# Mutating a nanobody against a putative glucan synthesis protein

The nanobody covers a surface of strands and adjoining loops on a putative glucan synthesis protein from Acetivibrio clariflavus. Acidic side chains lie beside aromatic and aliphatic ones across this patch. All structures and changes in binding described here are computational predictions, and none has been checked by experiment.

Target sequence: MEDRLSKISQLEKKYEFVLPLDYKEFISNHNGEDLERDTFYFRNSWGEEEDSVVHYFFLIDSENDYDDFESEYEFWVVDERLPKDVIPIARDPFGNLICISVSEDSYGKVLFWDHEKDDDECFSIIADSFTEFYNMLE

Starting nanobody: QVQLQESGGGLVEAGGSLRLSCLGSGLISDLKAVGWFRQAPGKEREFVASILGKTGSTNYADSVKGRFTISRDNAKNTVYLQMSSLKPEDTAVYYCAGLDSGHELVWGQGTQVTVSS

Residues are numbered sequentially along each chain, not by an antibody scheme. Initially, the binder's CDR1 loop meets target D38 and F94, CDR2 lies over target Y41, D51, S52 and F94, and CDR3 gathers around target H55. Each round mutates the template, meaning the best design so far, and is compared with it.

## Round 1: S50G

S50G, in CDR2, scores above the starting design and becomes the template. Serine rests against target F94, whereas glycine only grazes it. Nearby, binder N59 now meets F94, and binder A33 and L99 reach target P93, although L99 leaves target V53. Removing the side chain may let its neighbours settle around this hydrophobic loop.

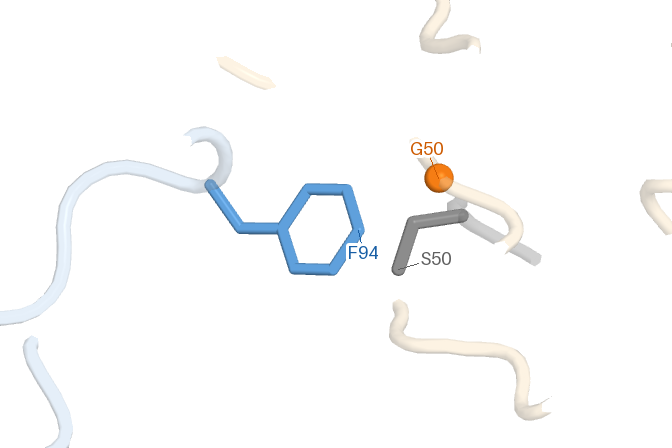
S50G beside target F94, with the old side chain in gray, the new residue in orange and target residues in blue. Each close-up shows one of several predicted models, with close polar atoms joined by dashes; the text counts only contacts that most of the models share.

## Round 2: G102N

The CDR3 mutation G102N scores about level with the template and is not kept. Glycine skims target D34 and H55, and asparagine skims only D34, so the added amide finds no real partner.

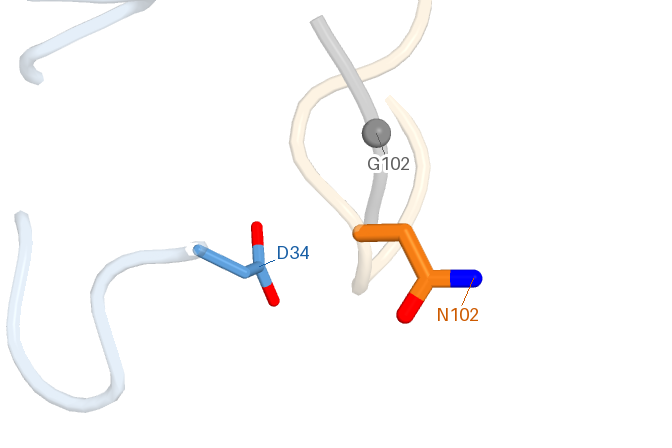
G102N near target D34.

## Round 3: S57Y

With S57Y in CDR2, the design scores far below the template. Serine hydrogen-bonds to target D51, an interaction well suited to a hydroxyl and a carboxylate. The variant cannot be placed reliably, but tyrosine probably holds its hydroxyl too far out to preserve that bond.

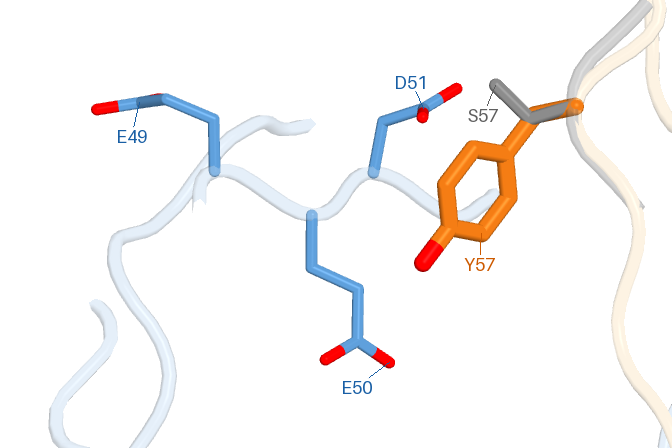
S57Y laid onto the template's pose, with target E49, E50 and D51.

## Round 4: G50D

G50D, in CDR2, also scores far below the template. Glycine sits just within reach of target F94, and the aspartate variant has no dependable binding geometry. A carboxylate against this nonpolar ring would plausibly cause crowding and shed water without compensation.

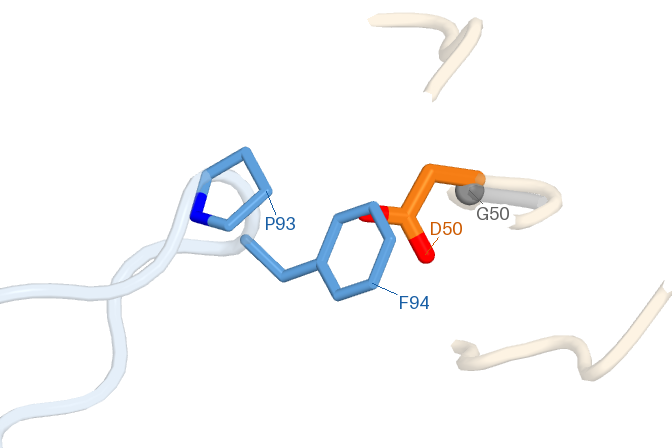
G50D laid onto the template's pose, with target P93 and F94.

## Round 5: A33D and G50N

Together, A33D in CDR1 and G50N in CDR2 score far below the template. Binder A33 lies against target P93 and F94, with G50 close to F94, and the new contacts are uncertain. Both mutations bring larger, polar groups to a hydrophobic spot, so either could be responsible.

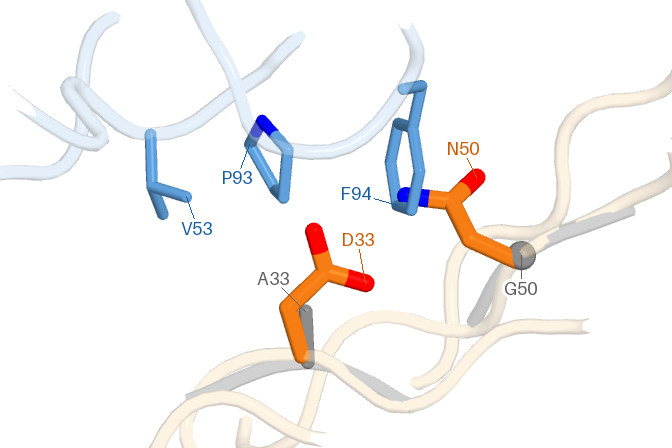
A33D and G50N laid onto the template's pose, with target V53, P93 and F94.

## Round 6: T55E

The CDR2 variant T55E scores far below the template. Threonine touches target Y41 and D51 and donates a hydrogen bond to D51. The variant's placement is unresolved, but glutamate cannot normally donate that bond and would be expected to repel the aspartate.

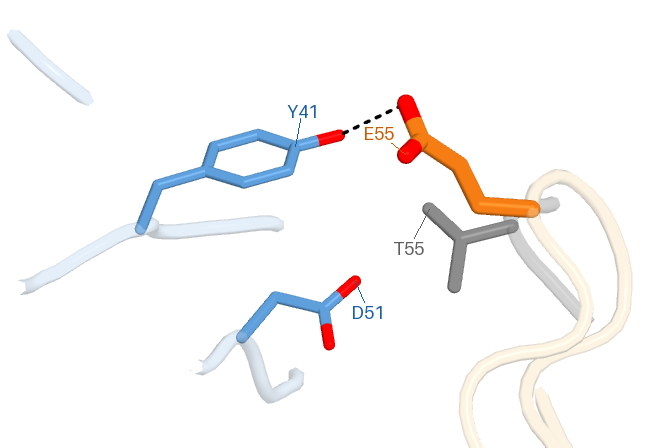
T55E with target Y41 and D51.

## Round 7: G102S

G102S, in CDR3, scores much like the template, which is retained. Glycine's faint contacts with target D34 and H55 reduce to a faint contact with D34, and the hydroxyl appears to add nothing.

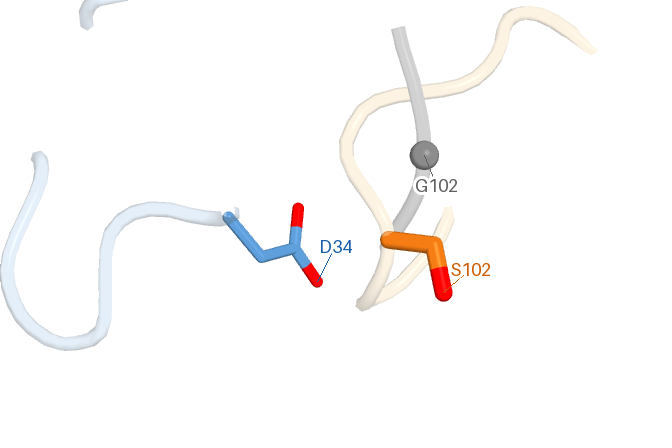
G102S near target D34.

## Round 8: I51D and L105F

Pairing I51D in CDR2 with L105F in CDR3 scores on a par with the template, and neither is carried forward. Binder position 51 hardly reaches target F94 with either residue. Binder F105 keeps leucine's contact with target H55 and adds P93. The mutations may each be neutral, or their effects may cancel.

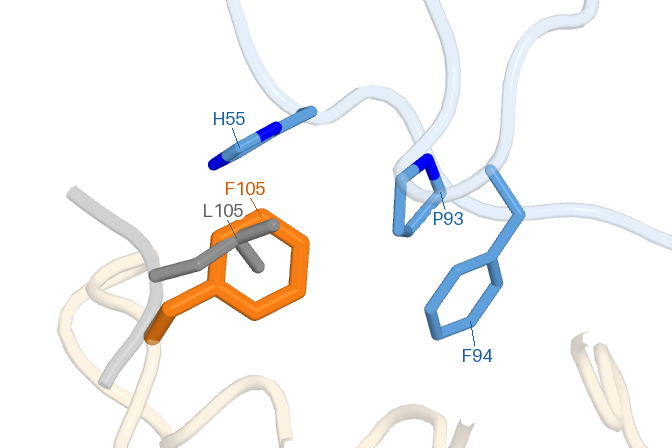
L105F with target H55, P93 and F94.

## Round 9: S57R

S57R, in CDR2, scores below the template. Serine's partner, target D51, lies in an acidic stretch that might seem to suit arginine, yet no trustworthy arrangement emerges. A short, well-placed donor seems to matter more here than complementary charge.

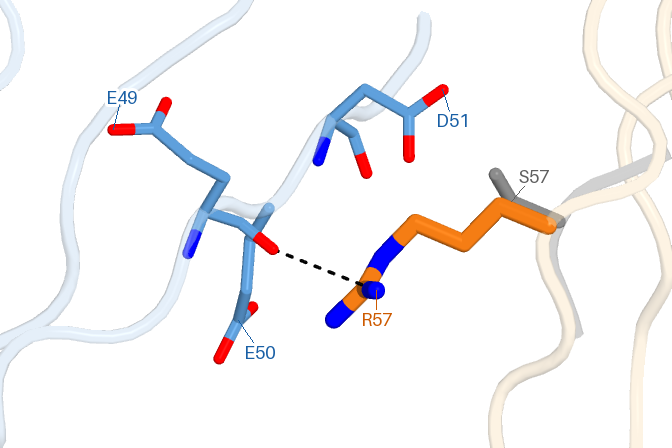
S57R with target E49, E50 and D51.

## Round 10: L99F and G102F

The CDR3 pair L99F and G102F scores below the template. Binder L99 fits against target H55 and P93, while G102 brushes target D34 and H55. The added rings may overcrowd this region, but their positions are uncertain and their effects cannot be separated.

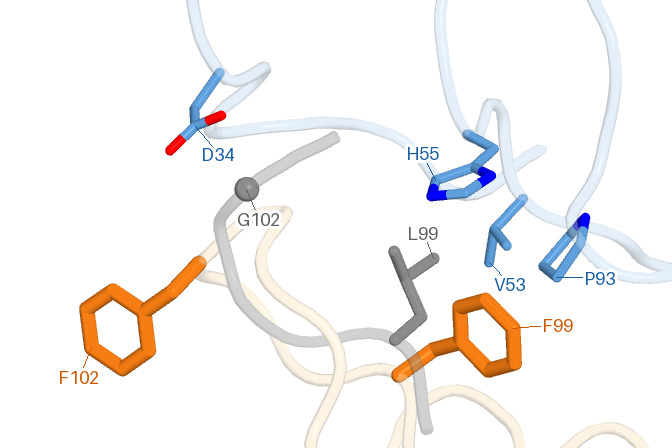
L99F and G102F with target D34, V53, H55 and P93.

## Round 11: S57A and N59Y

A design carrying S57A and N59Y, both in CDR2, scores far below the template. It cannot be positioned with confidence. Alanine lacks the hydroxyl that bonds to target D51, and tyrosine adds bulk where asparagine meets target F94. Either change could account for the decline.

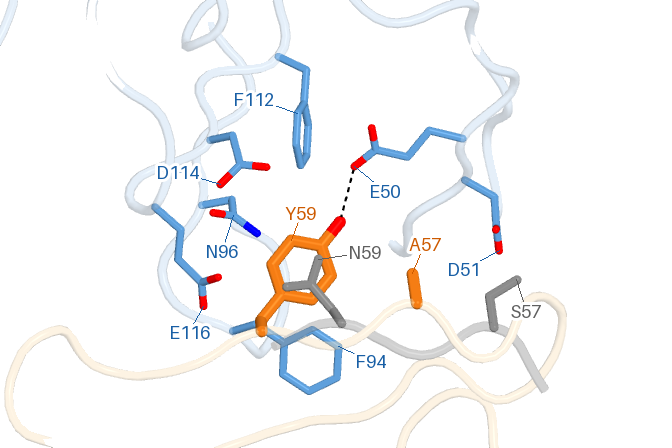
S57A and N59Y with target residues including E50, D51, F94 and N96.

## Round 12: S57P

S57P, in CDR2, scores far below the template. Proline cannot replace serine's hydrogen bond to target D51, and its ring may also distort the loop. No reliable model of the complex is available to distinguish these explanations.

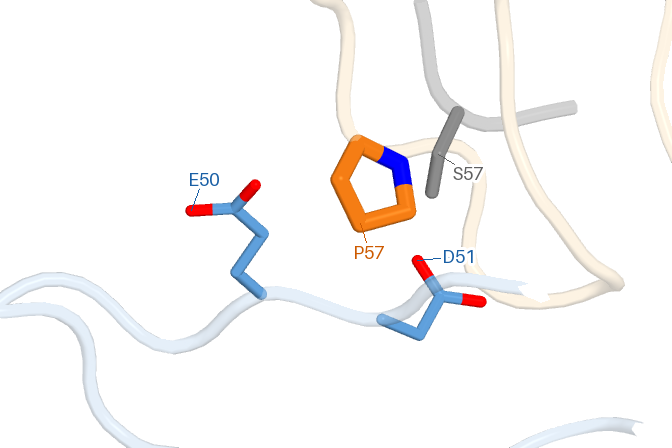
S57P with target E50 and D51.

## Round 13: N59H

N59H, in CDR2, scores above the template and is carried forward with S50G. Histidine preserves asparagine's contact with target F94, adds one with E50, and hydrogen-bonds to the backbone of target D51. Binder A33 loses contact with target P93. The compact, polar ring appears suited to bridging the aromatic residue and the neighbouring strand.

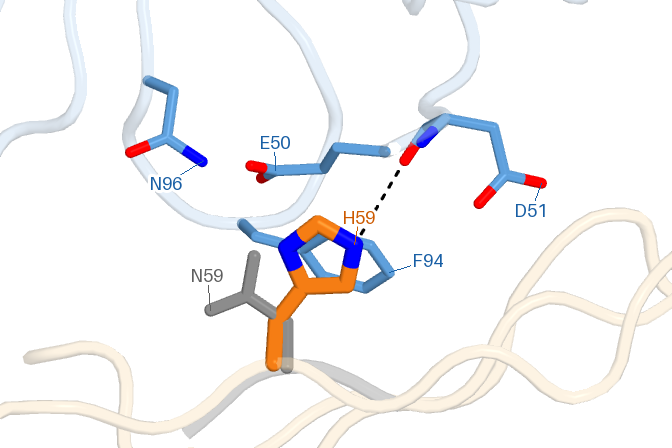
N59H with target E50, D51, F94 and N96.

## Round 14: T55H and S57G

In combination, the CDR2 mutations T55H and S57G score below the new template. Binder H55 hydrogen-bonds to target Y41, replacing threonine's packing and its bond to target D51. Binder G57 scarcely reaches D51, and binder L52 loses target S52. Giving up both hydroxyl bonds to D51 is a likely cost, although neither mutation is tested alone.

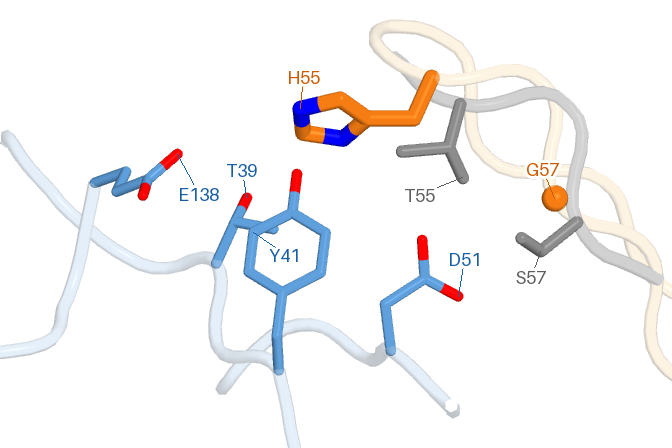
T55H and S57G with target T39, Y41, D51 and E138.

## Round 15: G102N

On the template containing N59H, the CDR3 mutation G102N scores about the same and is set aside. Asparagine, like glycine, makes only glancing contact with target D34. Binder H59 loses its contact with target E50 at no evident cost.

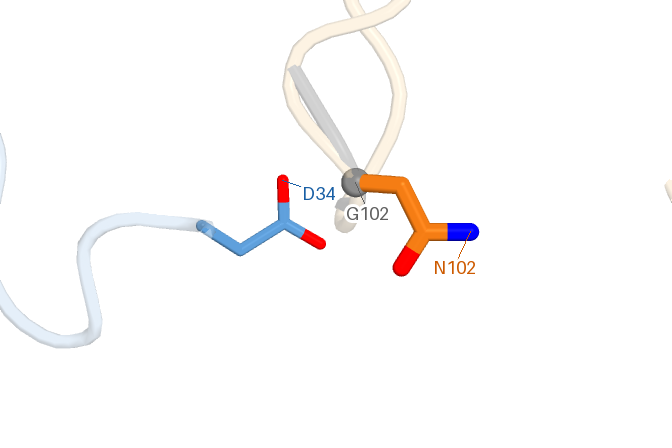
G102N beside target D34.

## Round 16: T55S

T55S, in CDR2, scores roughly even with the template, so threonine stays. Serine retains the hydrogen bond to target D51 but loses the packing against Y41 and D51. This suggests that threonine's hydroxyl matters more than its methyl group.

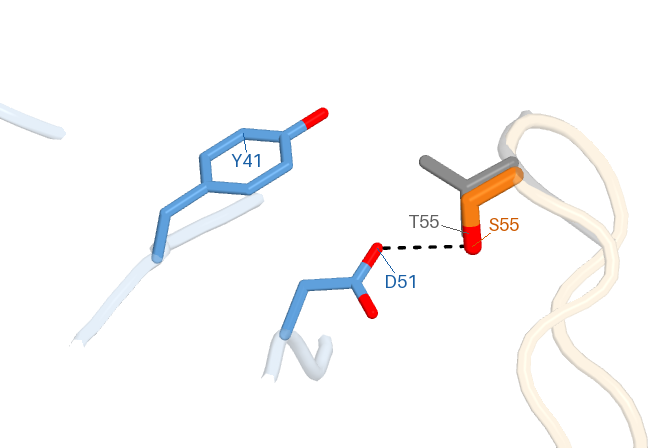
T55S with target Y41 and D51.

## Round 17: L99S and G102H

With L99S and G102H in CDR3, the design scores far above the template, and both are kept. Binder S99 maintains leucine's contacts with target H55 and P93 and adds a hydrogen bond to H55. Where glycine only grazes target D34, binder H102 lies against target G32, Y56 and L59, hydrogen-bonds to D67, and forms a backbone hydrogen bond with D34.

Other contacts shift too. Binder A33 regains target P93, and binder K54 gains a hydrogen bond to the backbone of target E36 and a salt bridge with D38. Binder H103 lets go of target L35 and D38. The smaller serine may allow CDR3 to reseat while histidine engages a mixed hydrophobic and acidic patch, but the gain can be assigned only to the pair.

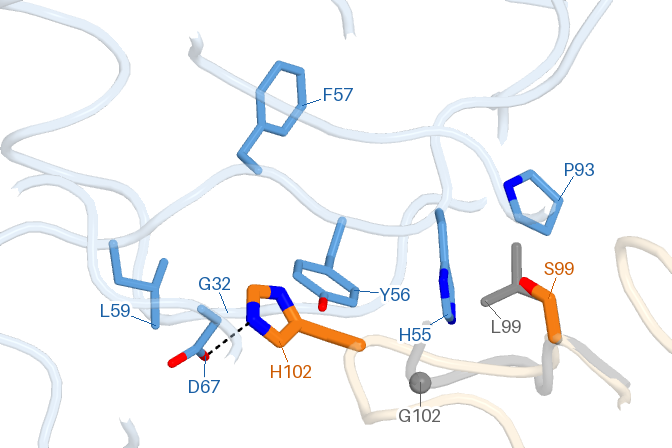
L99S and G102H, with the previous binder laid onto the new pose, among target G32, H55, Y56, L59, D67 and P93.

## The design with S50G, N59H, L99S and G102H

The best design overall carries these four mutations. It scores far above the starting nanobody in predicted binding, and its interface is modelled with confidence.

Final sequence: QVQLQESGGGLVEAGGSLRLSCLGSGLISDLKAVGWFRQAPGKEREFVAGILGKTGSTHYADSVKGRFTISRDNAKNTVYLQMSSLKPEDTAVYYCAGSDSHHELVWGQGTQVTVSS

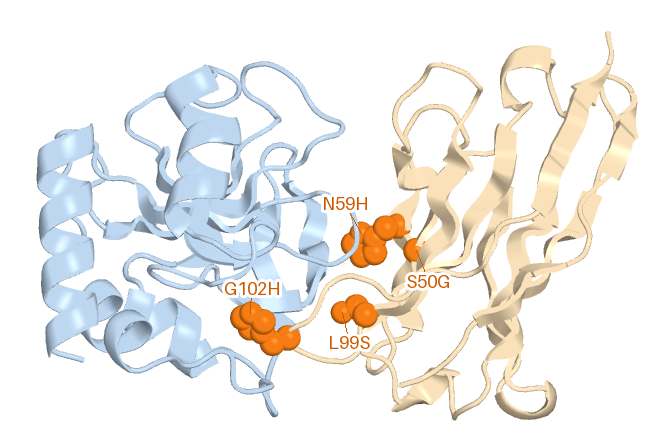
The final complex, with the target in pale blue, the binder in pale orange and the side chains that differ from the start as orange spheres.

## What the target favors

Around target P93 and F94, the predictions favor a close fit, with binder A33, F47 and L52 supplying nonpolar contact and glycine leaving room at position 50. Histidine at binder position 59 combines contact with F94 and a bond to the target backbone. Target D51 is best served by short hydroxyl side chains: threonine or serine at binder position 55, and serine at 57. Binder K32 and K54 complement target D38, and binder D62 pairs with target K117, although these positions are not varied.

In CDR3, the predictions favor serine at 99 together with histidine at 102, bonding to target H55 and reaching the patch formed by Y56, L59 and D67. Serine or asparagine alone at 102 brings no predicted gain.

The predictions argue against acidic residues at binder positions 50 and 55, and against bulky residues or proline at 57. They also disfavor the pairs A33D with G50N, S57A with N59Y, T55H with S57G, and L99F with G102F. Overall, they favor compact side chains against the hydrophobic loop and precisely placed hydrogen-bonding groups around it.